User: How can a nanobody grip a small protein whose surface mixes acidic side chains with exposed nonpolar ones? The target is putidaredoxin, a bacterial iron-sulfur electron carrier.

Target sequence: MPSAVFELPDGAELVLDVPDDWSLMEAARRDGLEGIVAECGGGAICGTCHVQVDAAWFGRLDPPGMAEQALLEVVPERCPTSRLSCQVIMTPELDGIRLRVPSAQLEM

Starting nanobody: QVQLVETGGGSVQAGDSLTLSCAASERIDRFIILGWYRQVPGKEREPVAALLIFIDKRNYADSVEGRFTISRDNAKNTMYLRMSSLKPEDTAVYYCAAVERDERYRLTVYWGQGTQVTVSS

Backbone model:
Amino acid sequence: MPSAVFELPDGAELVLDVPDDWSLMEAARRDGLEGIVAECGGGAICGTCHVQVDAAWFGRLDPPGMAEQALLEVVPERCPTSRLSCQVIMTPELDGIRLRVPSAQLEM
Amino acid sequence: QVQLVETGGGSVQAGDSLTLSCAASERIDRFIILGWYRQVPGKEREPVAALLIFIDKRNYADSVEGRFTISRDNAKNTMYLRMSSLKPEDTAVYYCAAVERDERYRLTVYWGQGTQVTVSS
Repeated sequence: MPSAVFELPDGAELVLDVPDDWSLMEAARRDGLEGIVAECGGGAICGTCHVQVDAAWFGRLDPPGMAEQALLEVVPERCPTSRLSCQVIMTPELDGIRLRVPSAQLEM
Repeated sequence: QVQLVETGGGSVQAGDSLTLSCAASERIDRFIILGWYRQVPGKEREPVAALLIFIDKRNYADSVEGRFTISRDNAKNTMYLRMSSLKPEDTAVYYCAAVERDERYRLTVYWGQGTQVTVSS
């Protein structure tokens, strides 16, 4: 089963199993990784699942679509490798992908 | 399936104003983002304006900030782009877009067919 490594803001690393065709956010929610999914009062929005992809892995991802790019303009702690984890879909080629969870997510 | 239809494009002179409309076949308050994009032949489609409904925030490309305004009328299921102080550089095909998320938080973008805006010197 593919896995992903999430580096938390405090420097701890969590390794999550991510089935093929799951998003990184779906696995994080399944396993209760609180730094990725903020509670919201009317429904979760992709803008609350921001991750910073490790540079060694970023180039292996399909580019973000225009909608994701628009959401990324407003996330806190945006960086050149920022993605929305709901848009990063696991494949065998991404097994072992590394990413950092920002200390803050977009508030609703 | 959501359908988006742009109207209001045309040819104008530099300094003129023009308002584009985009009528949706479904309620536009169900989307998380409404937007306008434009494309010059031979270049990639670029963002012009976005309305992030969930936080009531409007973003604009630097080249149009202060001149363009995105808005919506939920009762008419229509979004608008008011363009003022038009420049020849604003000549492009303008597309409206609406973004929704599905149950797995995947984003679906619906596009209109585009409307030409031509700004002459």

Expert: It must offset the cost of displacing water by pairing charges and fitting nonpolar surfaces together. All structures and outcomes here are computed, not measured. Numbering is sequential along each chain, not by an antibody scheme. Each mutant is compared with the template, the best design so far.

User: What does alanine in place of the binder's Leu107 do?

Expert: This CDR3 leucine rests against target Cys46, Ala67 and Gln87. The mutant ranks far worse, with no reliable binding pose. A methyl group probably leaves that space unfilled.

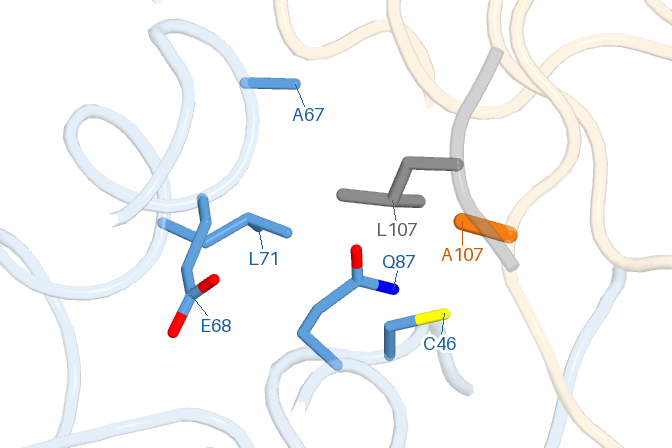
Alanine at 107 near target Cys46 and Gln87, with the old side chain gray, the new orange and target residues blue. In every panel, a dashed line is a polar contact in that particular model; the description keeps to bonds found in a majority of the models.

User: And aspartate in place of Tyr105, with valine in place of Leu107?

Expert: Tyr105, also in CDR3, touches target Met25, Ala44 and Cys86 and hydrogen-bonds to Arg29 and, through its backbone, Gln87. The pair is computed to be very unfavorable, and docking becomes uncertain. Both side chains shrink, so either could be responsible.

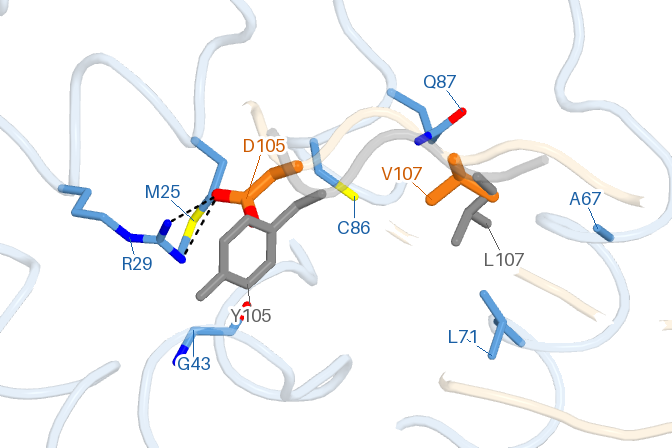
Asp105 and Val107 near target Met25 and Gln87.

User: Glycine in place of Leu107?

Expert: Removing the side chain that meets target Cys46, Ala67 and Gln87 is expected to hurt badly. No dependable pose emerges, again suggesting a need for bulk.

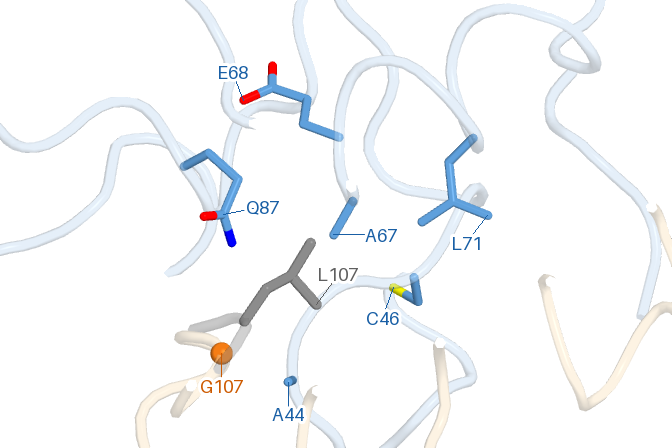
Gly107 near target Cys46 and Ala67.

User: What about methionine in place of Arg104 and glutamine in place of Tyr105?

Expert: Arg104, beside the tyrosine in CDR3, forms salt bridges with target Asp21 and Glu26 and hydrogen-bonds to the Asp21 backbone. The modelled interface deteriorates sharply, leaving no clear pose. Losing the charge, the ring or both may explain it.

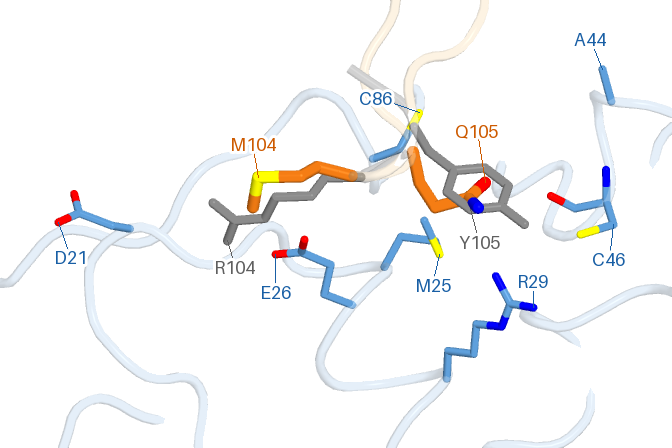
Met104 and Gln105 near target Asp21, Met25 and Glu26.

User: Alanine in place of Arg104, with tyrosine in place of Arg106?

Expert: CDR3's Arg106 also engages target Glu26 and the Asp21 backbone, and leans on Ile89. This mutant ranks far worse and cannot be placed reliably. Neither replacement offers the acidic patch a positive charge.

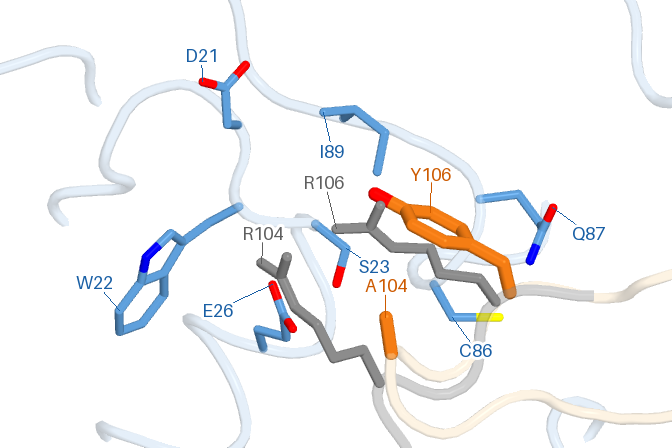
Ala104 and Tyr106 near target Asp21, Glu26 and Ile89.

User: Asparagine in place of Arg104, with aspartate in place of Tyr105?

Expert: The originals face target Asp21, Glu26 and Met25. The substitutions are computed to be strongly unfavorable, with no settled pose. Trading positive charge for negative near target carboxylates plausibly contributes.

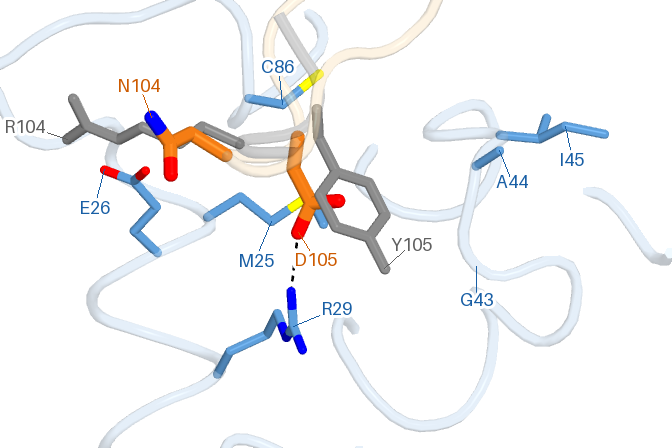
Asn104 and Asp105 near target Met25 and Glu26.

User: How does threonine in place of Ile33 fare?

Expert: Ile33, in CDR1, lies against target Leu71. The mutant ranks far worse, and its docking is unresolved. A hydroxyl probably suits this nonpolar contact poorly.

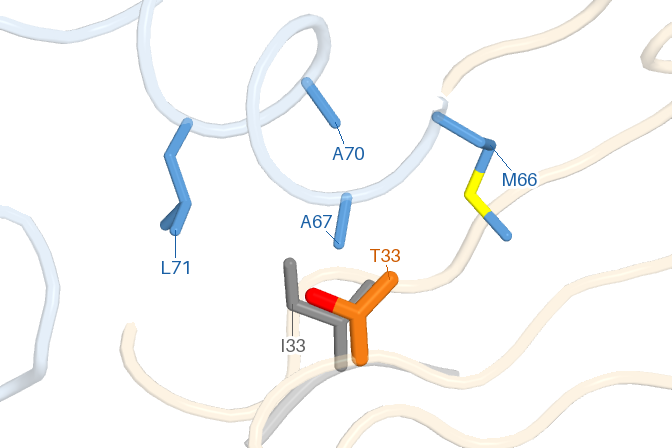
Thr33 near target Ala67 and Leu71.

User: Phenylalanine in place of Asn59, with glutamine in place of Tyr105?

Expert: Asn59, in CDR2, only grazes target Ala70, Glu73 and Val74, while Tyr105 has several partners around Met25. The pair is expected to hurt. Phe59 reaches Glu73 and Val74, but Gln105 keeps only Met25. Binder Lys57 also leaves Val74, and Arg101 loses a hydrogen bond to Ala44. These losses seem to outweigh the gain.

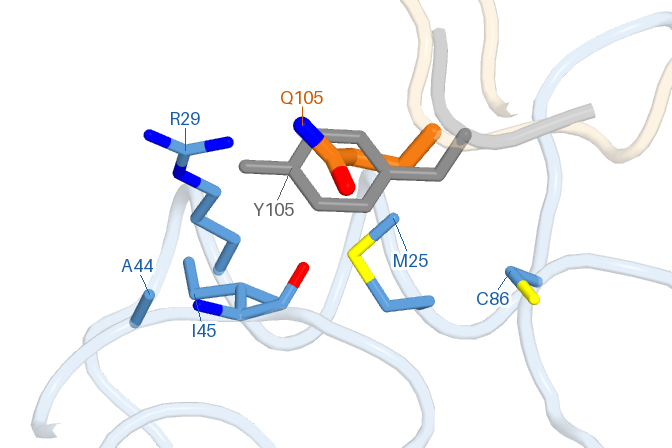
Gln105 near target Met25 and Arg29.

User: Aspartate in place of Ile33 and proline in place of Arg101?

Expert: Ile33 meets target Leu71, and CDR3's Arg101 touches Ala44 and Cys46, bonding to the Ala44 backbone. The modelled interface deteriorates severely, with no trustworthy pose. A buried charge or a distorted loop could be the cause.

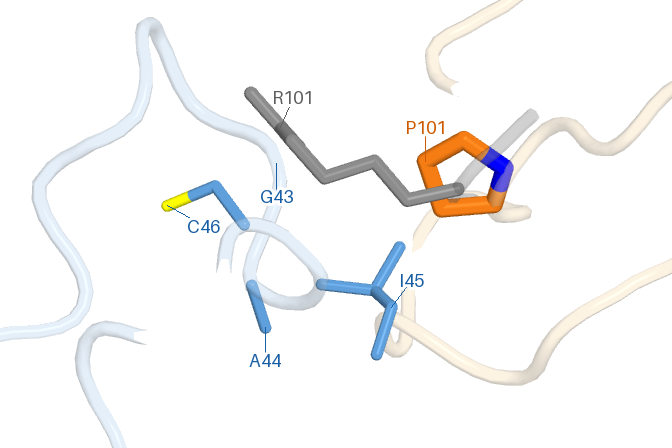
Pro101 near target Ala44 and Cys46.

User: Glycine in place of Arg104?

Expert: This removes the arginine paired with target Asp21 and Glu26. The mutant ranks worse and lacks a convincing pose. The salt bridges probably matter, though glycine may also loosen the loop.

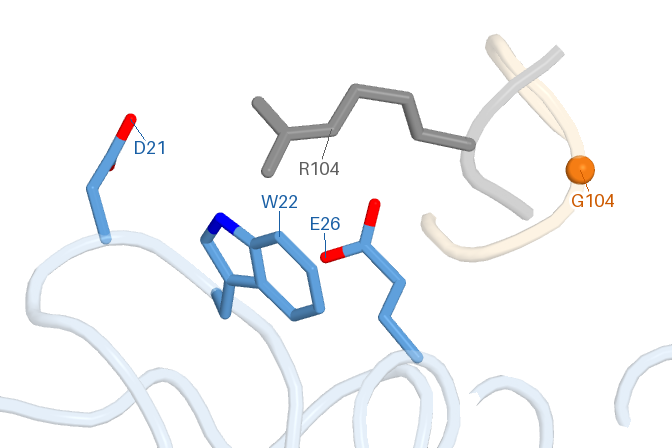
Gly104, laid onto the earlier design's pose, near target Asp21 and Glu26.

User: Lysine in place of Tyr105, with valine in place of Arg106?

Expert: The originals contact target Met25, Arg29, Glu26 and Ile89, among others. The pair is expected to hurt greatly, and the pose is undetermined. Lysine might repel Arg29, while valine cannot pair with Glu26.

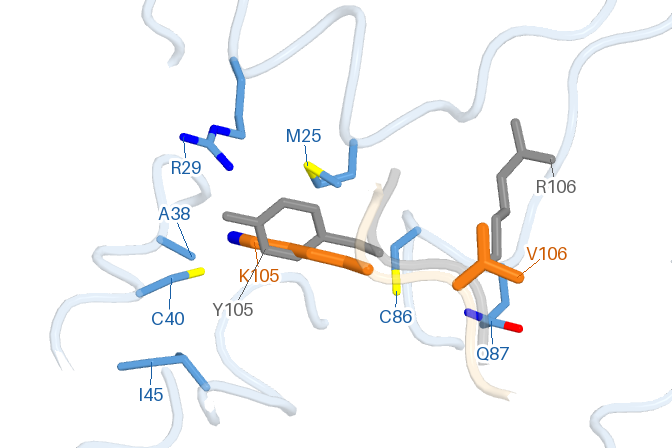
Lys105 and Val106 near target Met25, Arg29 and Ile89.

User: Tyrosine in place of Ala50, with serine in place of Val99?

Expert: Ala50, in CDR2, has no consistent partner, and CDR3's Val99 touches target Ala67. The modelled interface improves, making this the template. Tyr50 covers Ala70, while Ser99 just brushes Ala67. Binder Ile55 gains Val74, and Leu107 gains Glu68 and a backbone hydrogen bond to Gln87, although Arg101 loses its bond to Ala44. The binder may seat more snugly, but neither substitution can be credited alone.

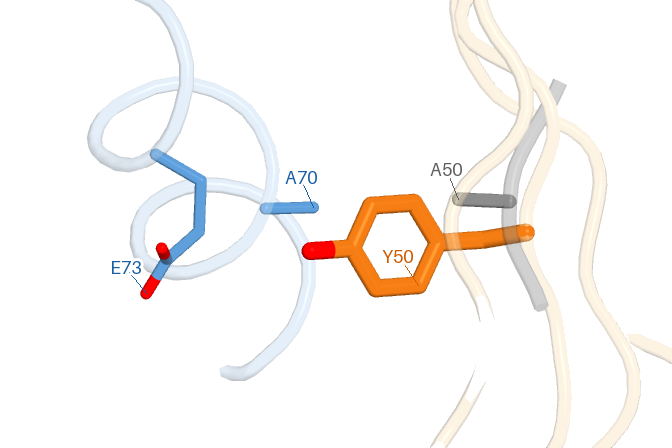
Tyr50 near target Ala70 and Glu73.

User: Phenylalanine in place of Tyr105?

Expert: The tyrosine now touches target Met25 and hydrogen-bonds to Arg29 and Gln87. The mutant ranks about the same, so tyrosine stays. Phenylalanine keeps Met25 and the backbone bond to Gln87 and lies against Arg29, suggesting the hydroxyl is dispensable.

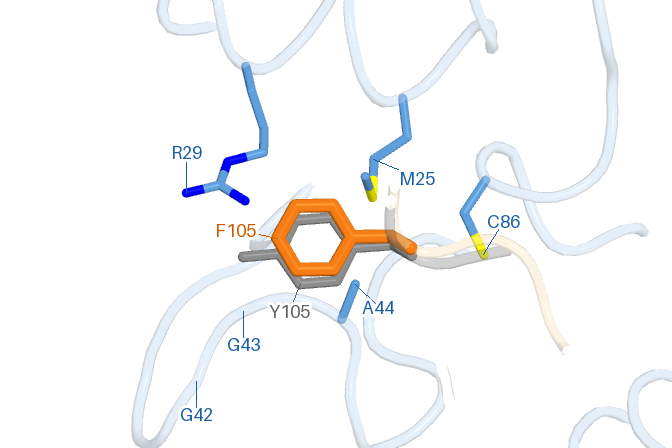
Phe105 near target Met25 and Arg29.

User: Phenylalanine in place of Arg101?

Expert: In this template, the arginine only skims target Cys46. The substitution is computed to be favorable and is kept. The ring settles against Ile45 and Leu71, nonpolar neighbors that likely suit it better than a charged group.

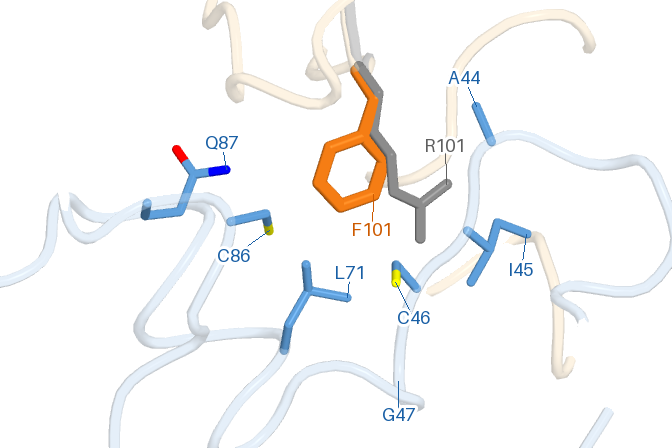
Phe101 near target Ile45, Cys46 and Leu71.

User: Leucine in place of Ser99?

Expert: The serine makes slight contact with target Ala67. The mutant ranks far worse. Leucine presses on Ala67, and binder Ile32 and Phe101 gain Ala44 and Cys86, but Ile55 loses Val74 and Leu107 loses its bond to Gln87. The added bulk may shift the binder.

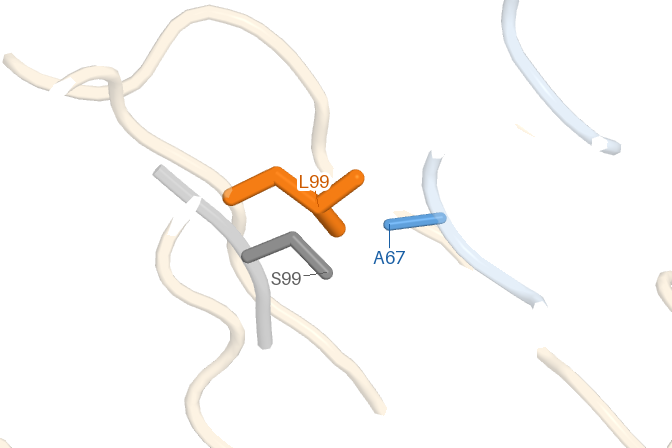
Leu99 beside target Ala67.

User: Histidine in place of Tyr105, with isoleucine in place of Arg106?

Expert: The tyrosine engages target Met25, Arg29 and Gln87, and the arginine Asp21, Glu26 and Ile89. The pair is computed to be unfavorable. His105 keeps Met25 and Gln87 and adds Cys46, but Ile106 makes only glancing contacts, and binder Arg104 loses its salt bridge to Asp21. Weaker charge pairing is a likely cause.

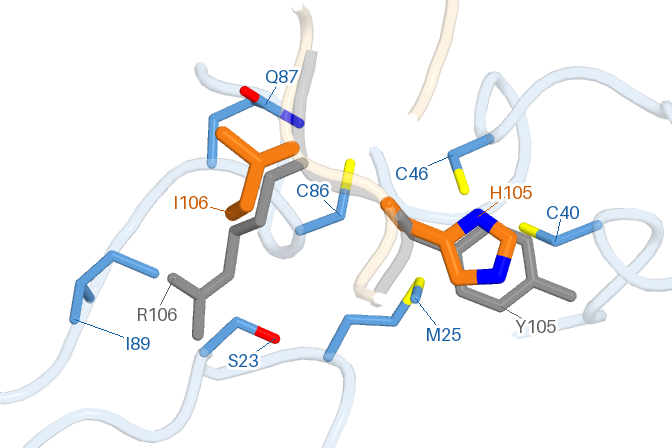
His105 and Ile106 near target Met25, Gln87 and Ile89.

User: Tyrosine in place of Gly35, with aspartate in place of Val109?

Expert: Gly35, in CDR1, has no stable contact, and CDR3's Val109 hardly reaches target Ala67. The mutant ranks better and becomes the template. Both new residues meet Met66, and Tyr35 hydrogen-bonds to the Ala67 backbone. Enclosing the methionine more fully may help, though their separate contributions are unknown.

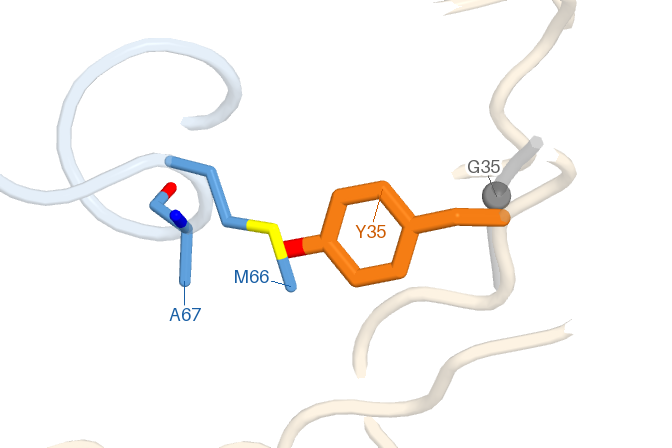
Tyr35 near target Met66 and Ala67.

User: Valine in place of Ile33, with phenylalanine in place of Leu107?

Expert: Ile33 now touches target Ala67 and Leu71, while Leu107 contacts Ala67, Glu68 and Gln87. The modelled interface is about as good as before, so the template stays. Val33 trades Leu71 for Ala70, while Phe107 and binder Leu52 pick up Leu71, perhaps compensating. The backbone bond from 107 to Gln87 disappears.

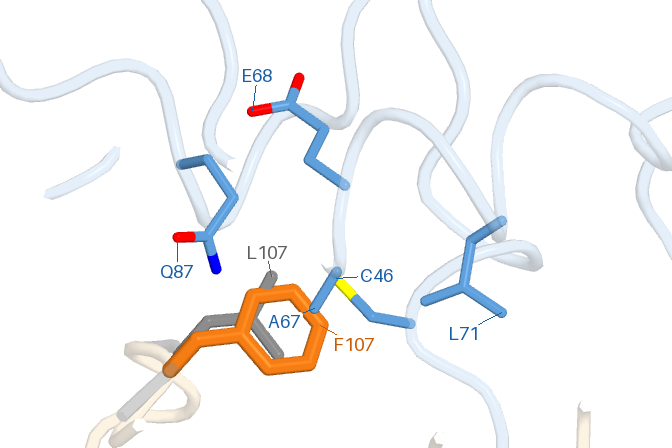
Phe107 near target Ala67, Leu71 and Gln87.

User: Which design is best overall?

Expert: The one carrying Tyr35, Tyr50, Ser99, Phe101 and Asp109. It ranks far better than the start and has a confidently predicted interface, in which Phe101 now rests on target Cys46.

Final sequence: QVQLVETGGGSVQAGDSLTLSCAASERIDRFIILYWYRQVPGKEREPVAYLLIFIDKRNYADSVEGRFTISRDNAKNTMYLRMSSLKPEDTAVYYCAASEFDERYRLTDYWGQGTQVTVSS

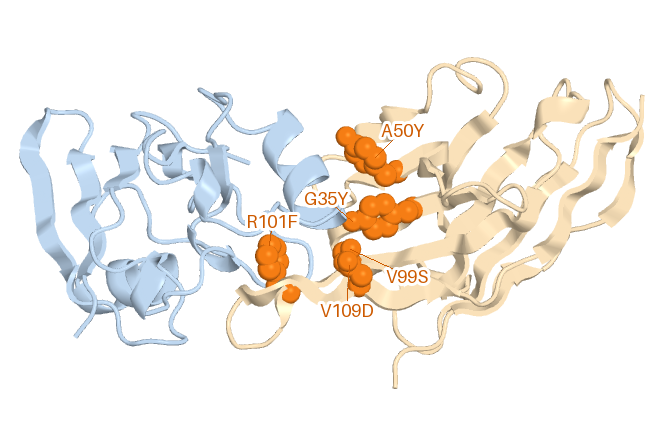
The final complex, target pale blue and binder pale orange, with side chains that differ from the start as orange spheres.

User: What does this target want from a binder?

Expert: The predictions favor arginines at binder 104 and 106 facing target Asp21 and Glu26, tyrosine or phenylalanine at 105 against Met25, and a large nonpolar side chain at 107 beside Ala67 and Gln87. They also favor a nonpolar residue at 33 and phenylalanine at 101.

Tyrosines at 35 and 50, each introduced with another substitution, extend coverage of the target's helix around Met66 and Ala70. Binder Tyr37, Asp109 and Trp111 also surround Met66. The CDR2 residues Leu52, Phe54, Ile55 and Lys57, never varied, cover target Ile45, Leu71 and Val74.

The predictions disfavor removing the arginines at 104 and 106, shrinking 107 to alanine or glycine, making 33 polar, or crowding 99 with leucine.